How does a protein grip the edge of a β-strand? The backbone there offers hydrogen bonds in a fixed geometry, while the side chains around it, some oily and some polar, each need a compatible neighbour in exchange for the water they give up. That is the problem posed by our target, a DUF3467 domain-containing protein from Methanosarcinales.

Here is the target: MDKENKTEQTAEKVKRIDFTFYSNLAMVSCSDSDFFIDFMQGPPEGDALSTARIFMAPEHAKRVLKALEKVITEFEERKQVQEE

And here is our starting minibinder, 93 residues long: HRELTKADKAKYRSYAVVSSDLLSDPMVRVIGGLARDYPNLDVVIFEPKYASSAAGRGRRLTPADYRRGRRRARRLARRHGIDVSRLIFVRLN

Backbone model:
Amino acid sequence: MDKENKTEQTAEKVKRIDFTFYSNLAMVSCSDSDFFIDFMQGPPEGDALSTARIFMAPEHAKRVLKALEKVITEFEERKQVQEE
Amino acid sequence: HRELTKADKAKYRSYAVVSSDLLSDPMVRVIGGLARDYPNLDVVIFEPKYASSAAGRGRRLTPADYRRGRRRARRLARRHGIDVSRLIFVRLN
């Protein structure tokens, strides 16, 4: 039995970006069991906006909220220092 | 491929989040559509600290500027069928 595996050196499998999306309008929605965000891009072309809908568990949404707050707070603090 | 039904949409508490400087007739028309589709939707309008200019940051907005901006936002909302009681204005720090 020939088990010579050609193991390629995988550099990093951190993530795969499936699409990139610019958003300037969002709808944040929560029910008893579900949470989602529609990231939308305006202005519309025709009758609809380009939209990416992301569902997540409410507990994960809480973690994302904390991460966003941390990043934005740090950005605002750096901006204030630069504006002495 | 799950689509939300009309009954599903009514189960959500929703907030549409937009910067006040992006409010235009086309944008508010779409937000109006969202408000008709999601009966529990409020619109959160973020107000800037400074006016926009070609050189970047403009002058600091005054209370009169905020009042004028809110009147404009309410006028756009009415034009596109959004009950103004569903508008929430928030200033960013």

None of these binders has been made or assayed, so every structure and outcome is computed.

The binder's first strand pairs with the target, with R13, Y15 and V17 making backbone hydrogen bonds to target C30, V28 and A26. Its second helix and several loops cover the nearby surface. Mutations are always in the binder, and I label target residues as such, since both chains have an M27. Each variant is built on the running best and compared with it.

## Variant 1

We begin with K11R, A16R and R57M. K11 grazes target C30 and S31, A16 grazes target A26 and M27, and R57 forms a salt bridge with target E83.

The variant is predicted to bind more weakly. R16 reaches target L25, M27 and M40, but the salt bridge and three contacts from the second helix disappear. Placing a charge among hydrophobic groups may contribute.

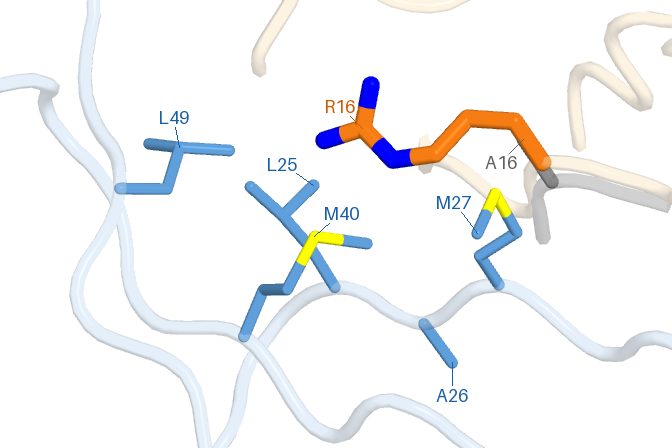
A16R, old side chain gray and new orange, with target L25, M27 and M40 in blue. Throughout, dashed lines are the polar contacts of just the one model drawn; the discussion ignores those that don't recur across predictions.

## Variant 2

Next come Y15R and P26A. Y15 pairs with target V28, and P26 rests against target P44.

Together they are predicted to be neutral, so we keep the starting design. Both contacts survive, the first presumably because it uses only backbone atoms.

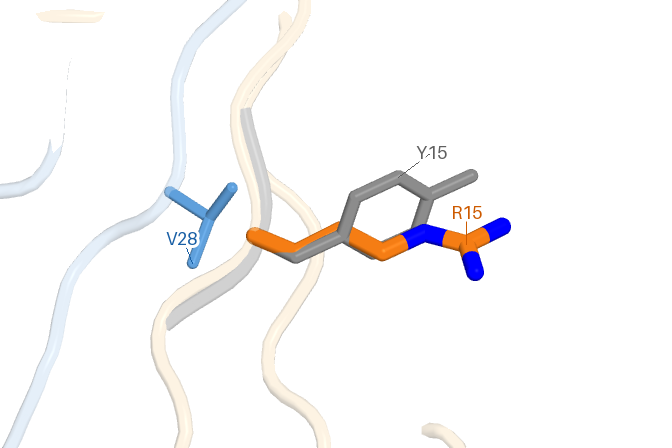
Y15R beside target V28.

## Variant 3

Now consider S14G, L22K and Y38R. S14 touches target M27 and hydrogen-bonds to target S29, while L22 meets target N24. Y38 covers target M27 and F36 and hydrogen-bonds to target R53.

This set is computed to be strongly unfavorable. R38 finds target S29, but the earlier contacts largely vanish. Any of the three losses could matter.

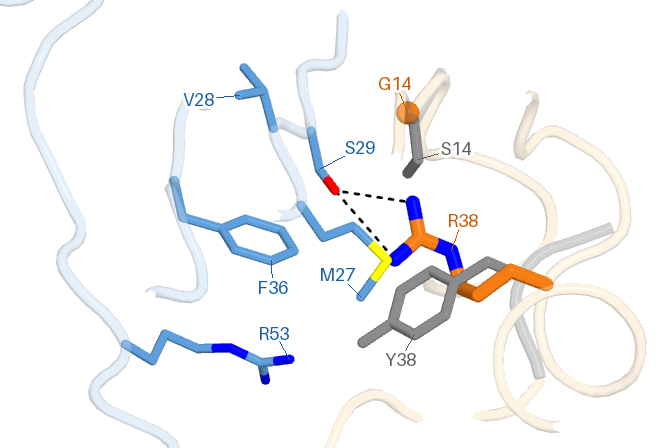
Y38R and S14G with target M27, S29, F36 and R53.

## Variant 4

Y15S, Y38E and R57Y change the partner of target V28, the ring over target M27 and F36, and the salt bridge to target E83.

Binding is predicted to be much weaker. Strand pairing holds, but the bridge goes and E38 keeps only target M27. A carboxylate is probably a poor cover for this oily patch.

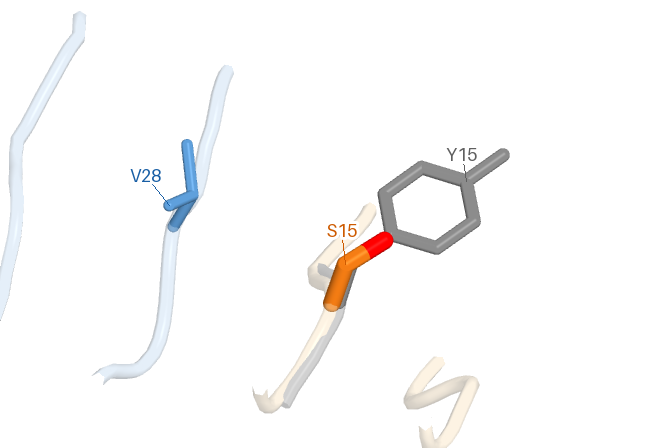
Y15S opposite target V28.

## Variant 5

Take V18L and G33N. V18 lies against target L25, and G33 has no lasting target contact.

The pair is predicted to be beneficial and enters the running best. L18 keeps target L25, and N33 brushes target D47. Binder M27 gains target L49 and V30 gains target D47, although I31 loses target L25. The helix may sit better, through either mutation.

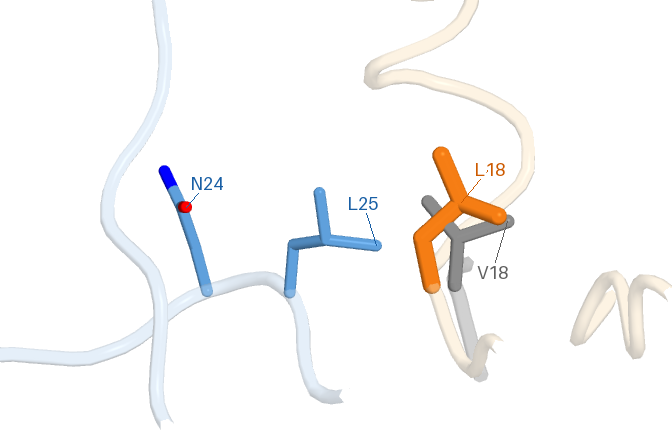
V18L near target N24 and L25.

## Variant 6

Here we have R13F and M27V. R13 pairs with target C30, and binder M27 leans on target L49.

The changes are predicted to be tolerated, without gain. F13 preserves the pairing, V27 only skims target L25 and P44, and V30 loses target D47, suggesting some latitude along the helix.

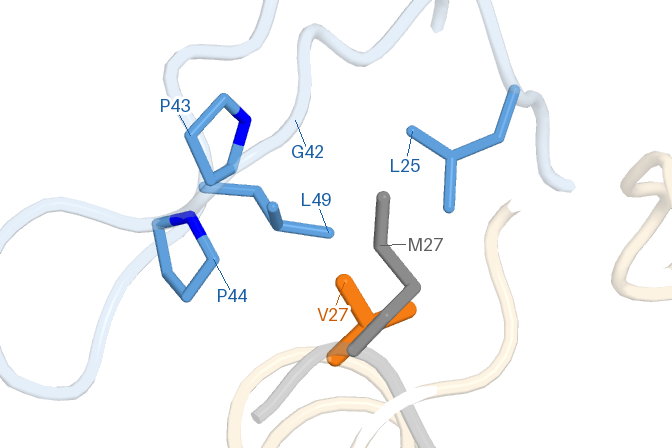
Binder M27V with target L25, P44 and L49.

## Variant 7

L18Y, M27F and Y38V alter, respectively, the partners of target L25, of target L49, and of target M27, F36 and R53.

The combination is predicted to be severely damaging. Y18 retains its contact, F27 shifts to target G42 and P43, and V38 holds only target M27. Valine may be too short, though the two new rings could also be costly.

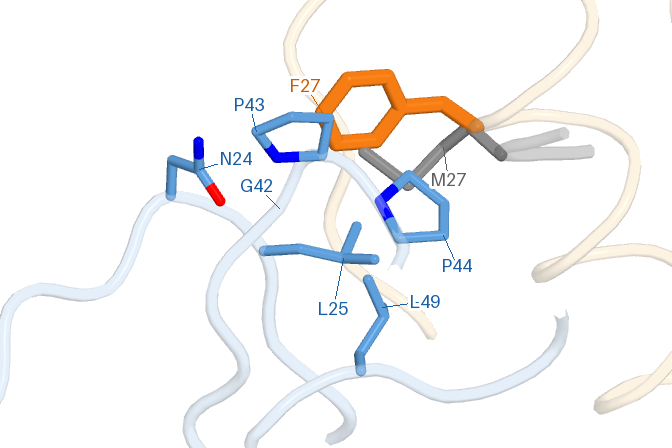
Binder M27F with target G42, P43 and L49.

## Variant 8

Back on the strand, we try Y15F and A16V. Y15 pairs with target V28, while A16 scarcely reaches target A26 and M27.

This variant is predicted to bind more tightly, and both mutations carry forward. V16 now presses on target M27 and V17 on target A26, although L34 and L41 lose packing. Better filling beside the strand is a plausible reason.

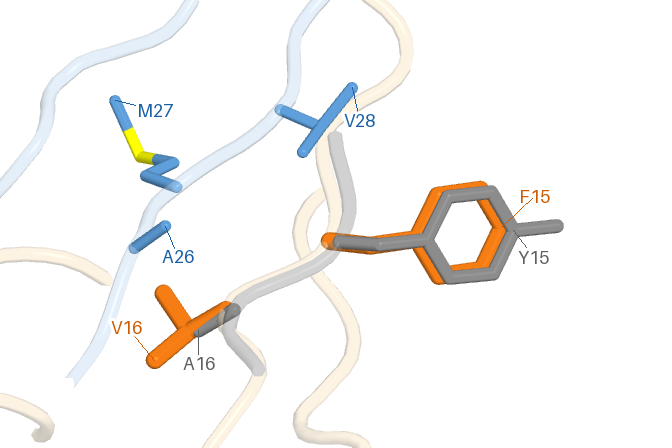
Y15F and A16V along target A26, M27 and V28.

## Variant 9

What about V16I and P48G? V16 contacts target M27, and P48 has no stable target partner.

The predicted effect is neutral, leaving the running best unchanged. I16 keeps target M27 and L41 regains it, so isoleucine appears to do valine's job.

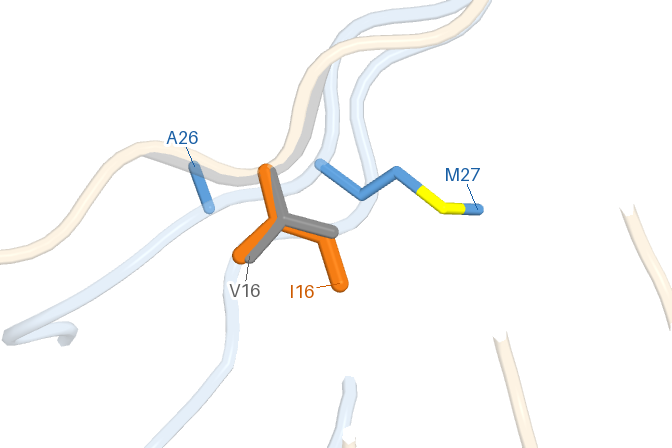
V16I beside target A26 and M27.

## Variant 10

Now V17I, Y38W and R57K. V17 pairs and packs with target A26, Y38 engages target M27, F36 and R53, and R57 only brushes target E83.

Predicted binding hardly changes. I17 keeps its contacts and K57 makes none that last. W38 covers target M27 and F36 without the hydrogen bond, suggesting that the ring matters more than the hydroxyl.

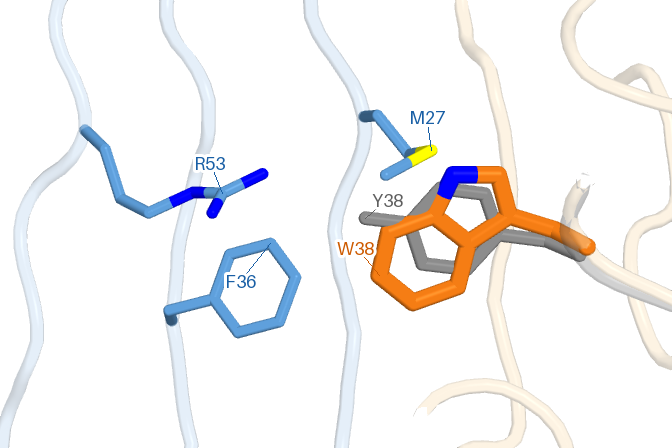
Y38W with target M27, F36 and R53.

## Variant 11

L4F, L34F and Y38N come together. L4 and Y38 share target F36, Y38 also meets target M27 and R53, and L34 grazes target M40.

The result is computed to be highly unfavorable. The binder cannot be placed reliably, so contacts offer no explanation.

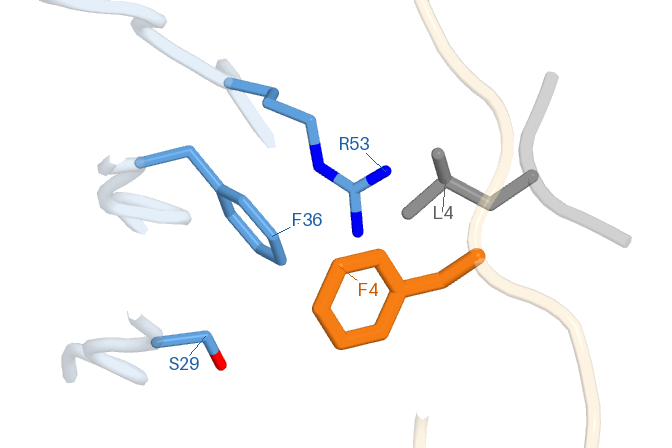
L4F with target S29, F36 and R53.

## Variant 12

Two histidines arrive with R13H and V30H. R13 pairs with target C30, and V30 nestles among target P44, D47 and L49.

This design is predicted to bind more weakly. The pairing persists, but H30 keeps only target L49. Despite added packing elsewhere on the helix, a polar ring probably fits this loop less well than valine.

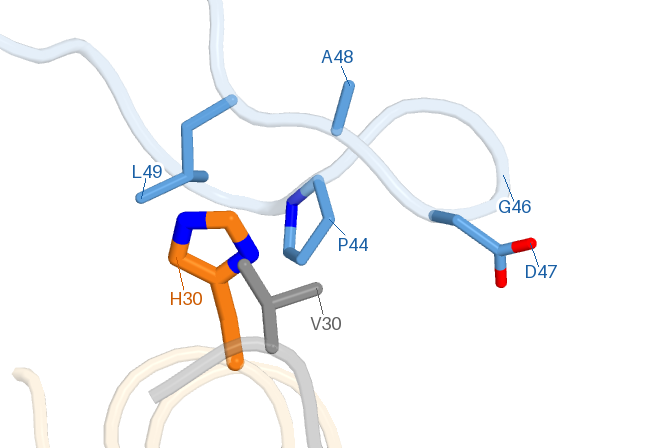
V30H with target P44, D47 and L49.

## Variant 13

Next are R13Y, L22Q and R29H. R13 pairs with target C30, L22 touches target N24, and R29 forms a salt bridge with target D47.

The trio is predicted to be neutral. Y13 stays paired, Q22 hydrogen-bonds to the backbone of target N24, and H29 to target D47. These bonds may offset what is lost.

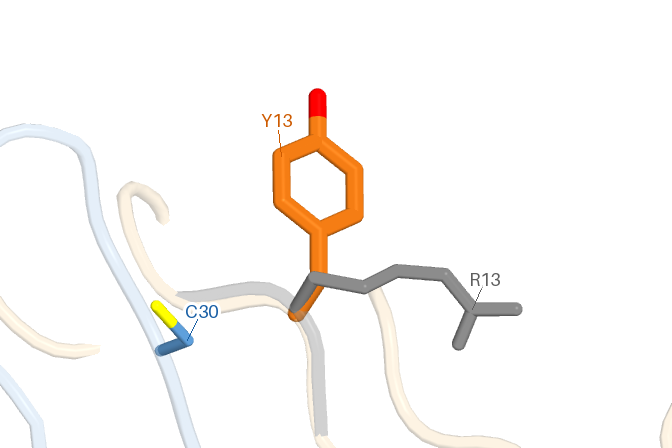
R13Y opposite target C30.

## Variant 14

Consider Y12W and L22T. Y12 spreads across target S29, C30, S31, D34 and F36, and L22 sits against target N24.

The prediction is strongly deleterious. W12 keeps those neighbours and adds target F35, while T22 loses its hold. Either indole bulk or the lost contact could be responsible.

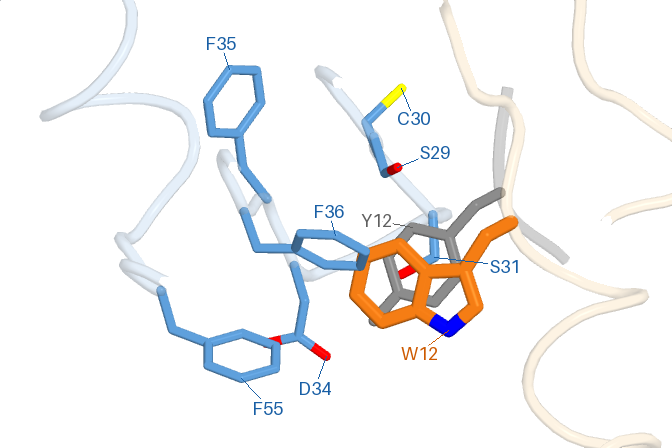
Y12W among target S29, D34, F35 and F36.

## Variant 15

Now F15N, R29E and Y38D. F15 pairs with target V28, R29 bridges to target D47, and Y38 meets target M27, F36 and R53.

The variant is predicted to bind far more weakly. N15 stays paired, but neither acid finds a steady partner. Repulsion from target D47 and loss of aromatic cover are both plausible causes.

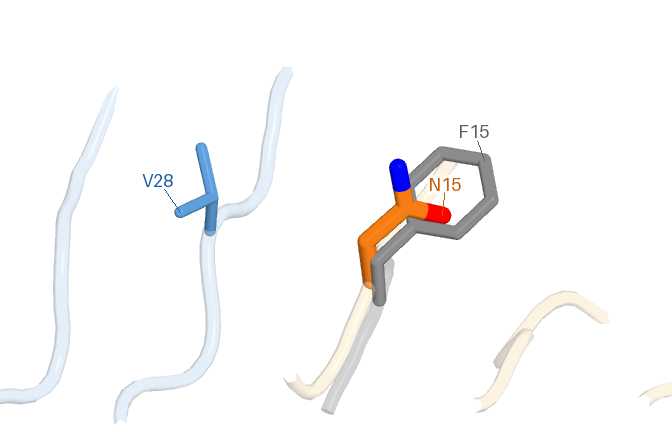
F15N beside target V28.

## Variant 16

With L22Y and M27L, we change the residue against target N24 and the one against target L25 and L49.

This is computed to be unfavorable. Both replacements keep their partners, leaving the cause unclear, although V17 and L18 lose packing against target A26 and L25.

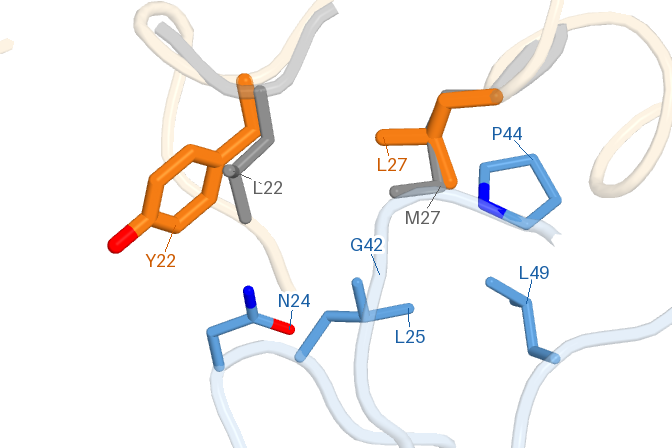
Binder M27L and L22Y with target N24, L25 and L49.

## Variant 17

Here are R13H, M27I and S52R. R13 pairs with target C30, binder M27 touches target L25 and L49, and S52 lacks a steady contact.

They are predicted to be tolerated, with no advantage. H13 stays paired, I27 skims target L25 and P44, and R52 remains free. Tolerance of R13H here points toward V30H as the trouble in variant 12.

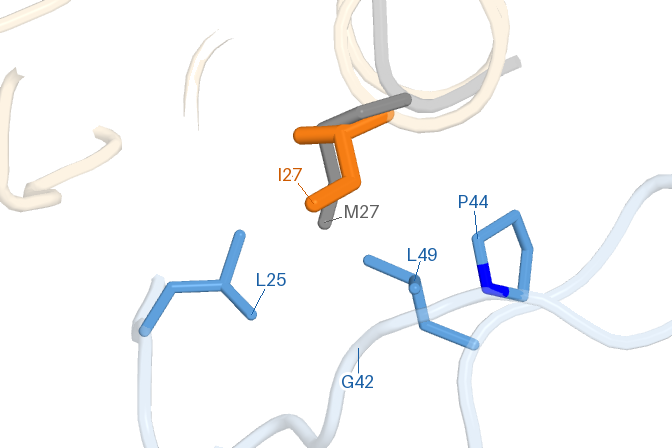
Binder M27I with target L25, P44 and L49.

## Variant 18

Take K11R and S14D. K11 brushes target C30 and S31, while S14 fits against target M27 and S29, hydrogen-bonding to the latter.

The pair is predicted to be deleterious. R11 behaves much like lysine, and D14 keeps the hydrogen bond but loses packing against target S29. This spot may prefer a small, uncharged hydroxyl.

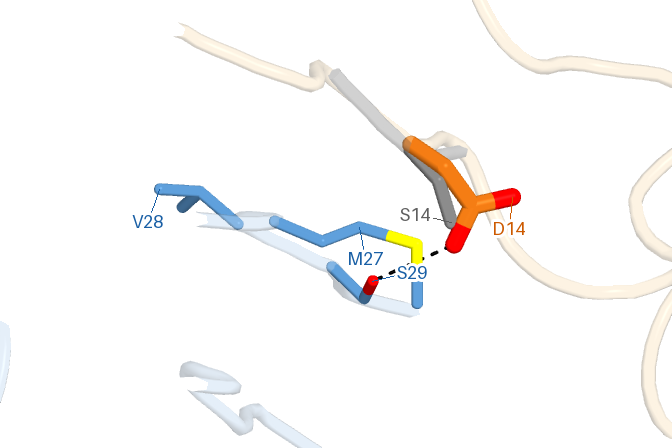
S14D with target M27, V28 and S29.

## Variant 19

We turn to F15K, V16L and V90K. F15 pairs with target V28, V16 rests on target M27, and V90 has no lasting target contact.

The set is predicted to be advantageous and joins the running best. K15 and L16 keep those partners, and K90 stays unengaged. L41 regains target M27, while V17 and P26 lose packing. Leucine may fit better, but no mutation is isolated.

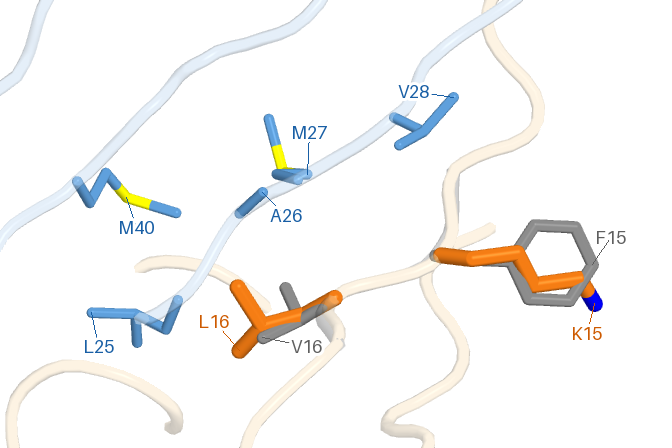
F15K and V16L with target L25, M27, V28 and M40.

## What the target asks for

The best design overall is variant 19, which differs from the start by Y15K, A16L, V18L, G33N and V90K. It is predicted to bind far more tightly than the start, with a confidently modelled interface.

Its sequence is: HRELTKADKAKYRSKLVLSSDLLSDPMVRVIGNLARDYPNLDVVIFEPKYASSAAGRGRRLTPADYRRGRRRARRLARRHGIDVSRLIFKRLN

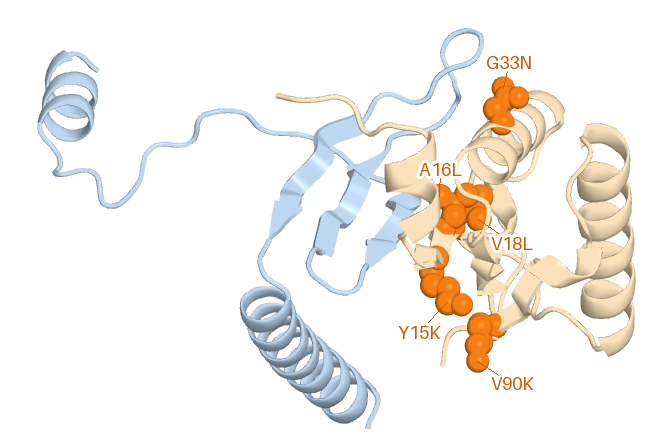
The final complex, target pale blue and binder pale orange, with side chains changed from the start as orange spheres.

The predictions favor a strand paired through binder positions 13, 15 and 17, with considerable side-chain freedom at 13 and 15. Alongside it, they favor serine at 14, a branched hydrophobic residue at 16 against target M27, and leucine at 18 against target L25. They also favor keeping Y12 and L22 in the loops, compact V30 against target P44 and L49, and a hydrogen-bond donor at 29 for target D47.

Because mutations come in groups, these preferences are inferences. The most consistent is for tyrosine or tryptophan at 38, covering target M27 and F36: every variant without that ring is predicted to bind far more weakly. So the predictions favor preserving it, and avoiding arginine at 16, acids at 14 and 29, and a bulky polar ring at 30.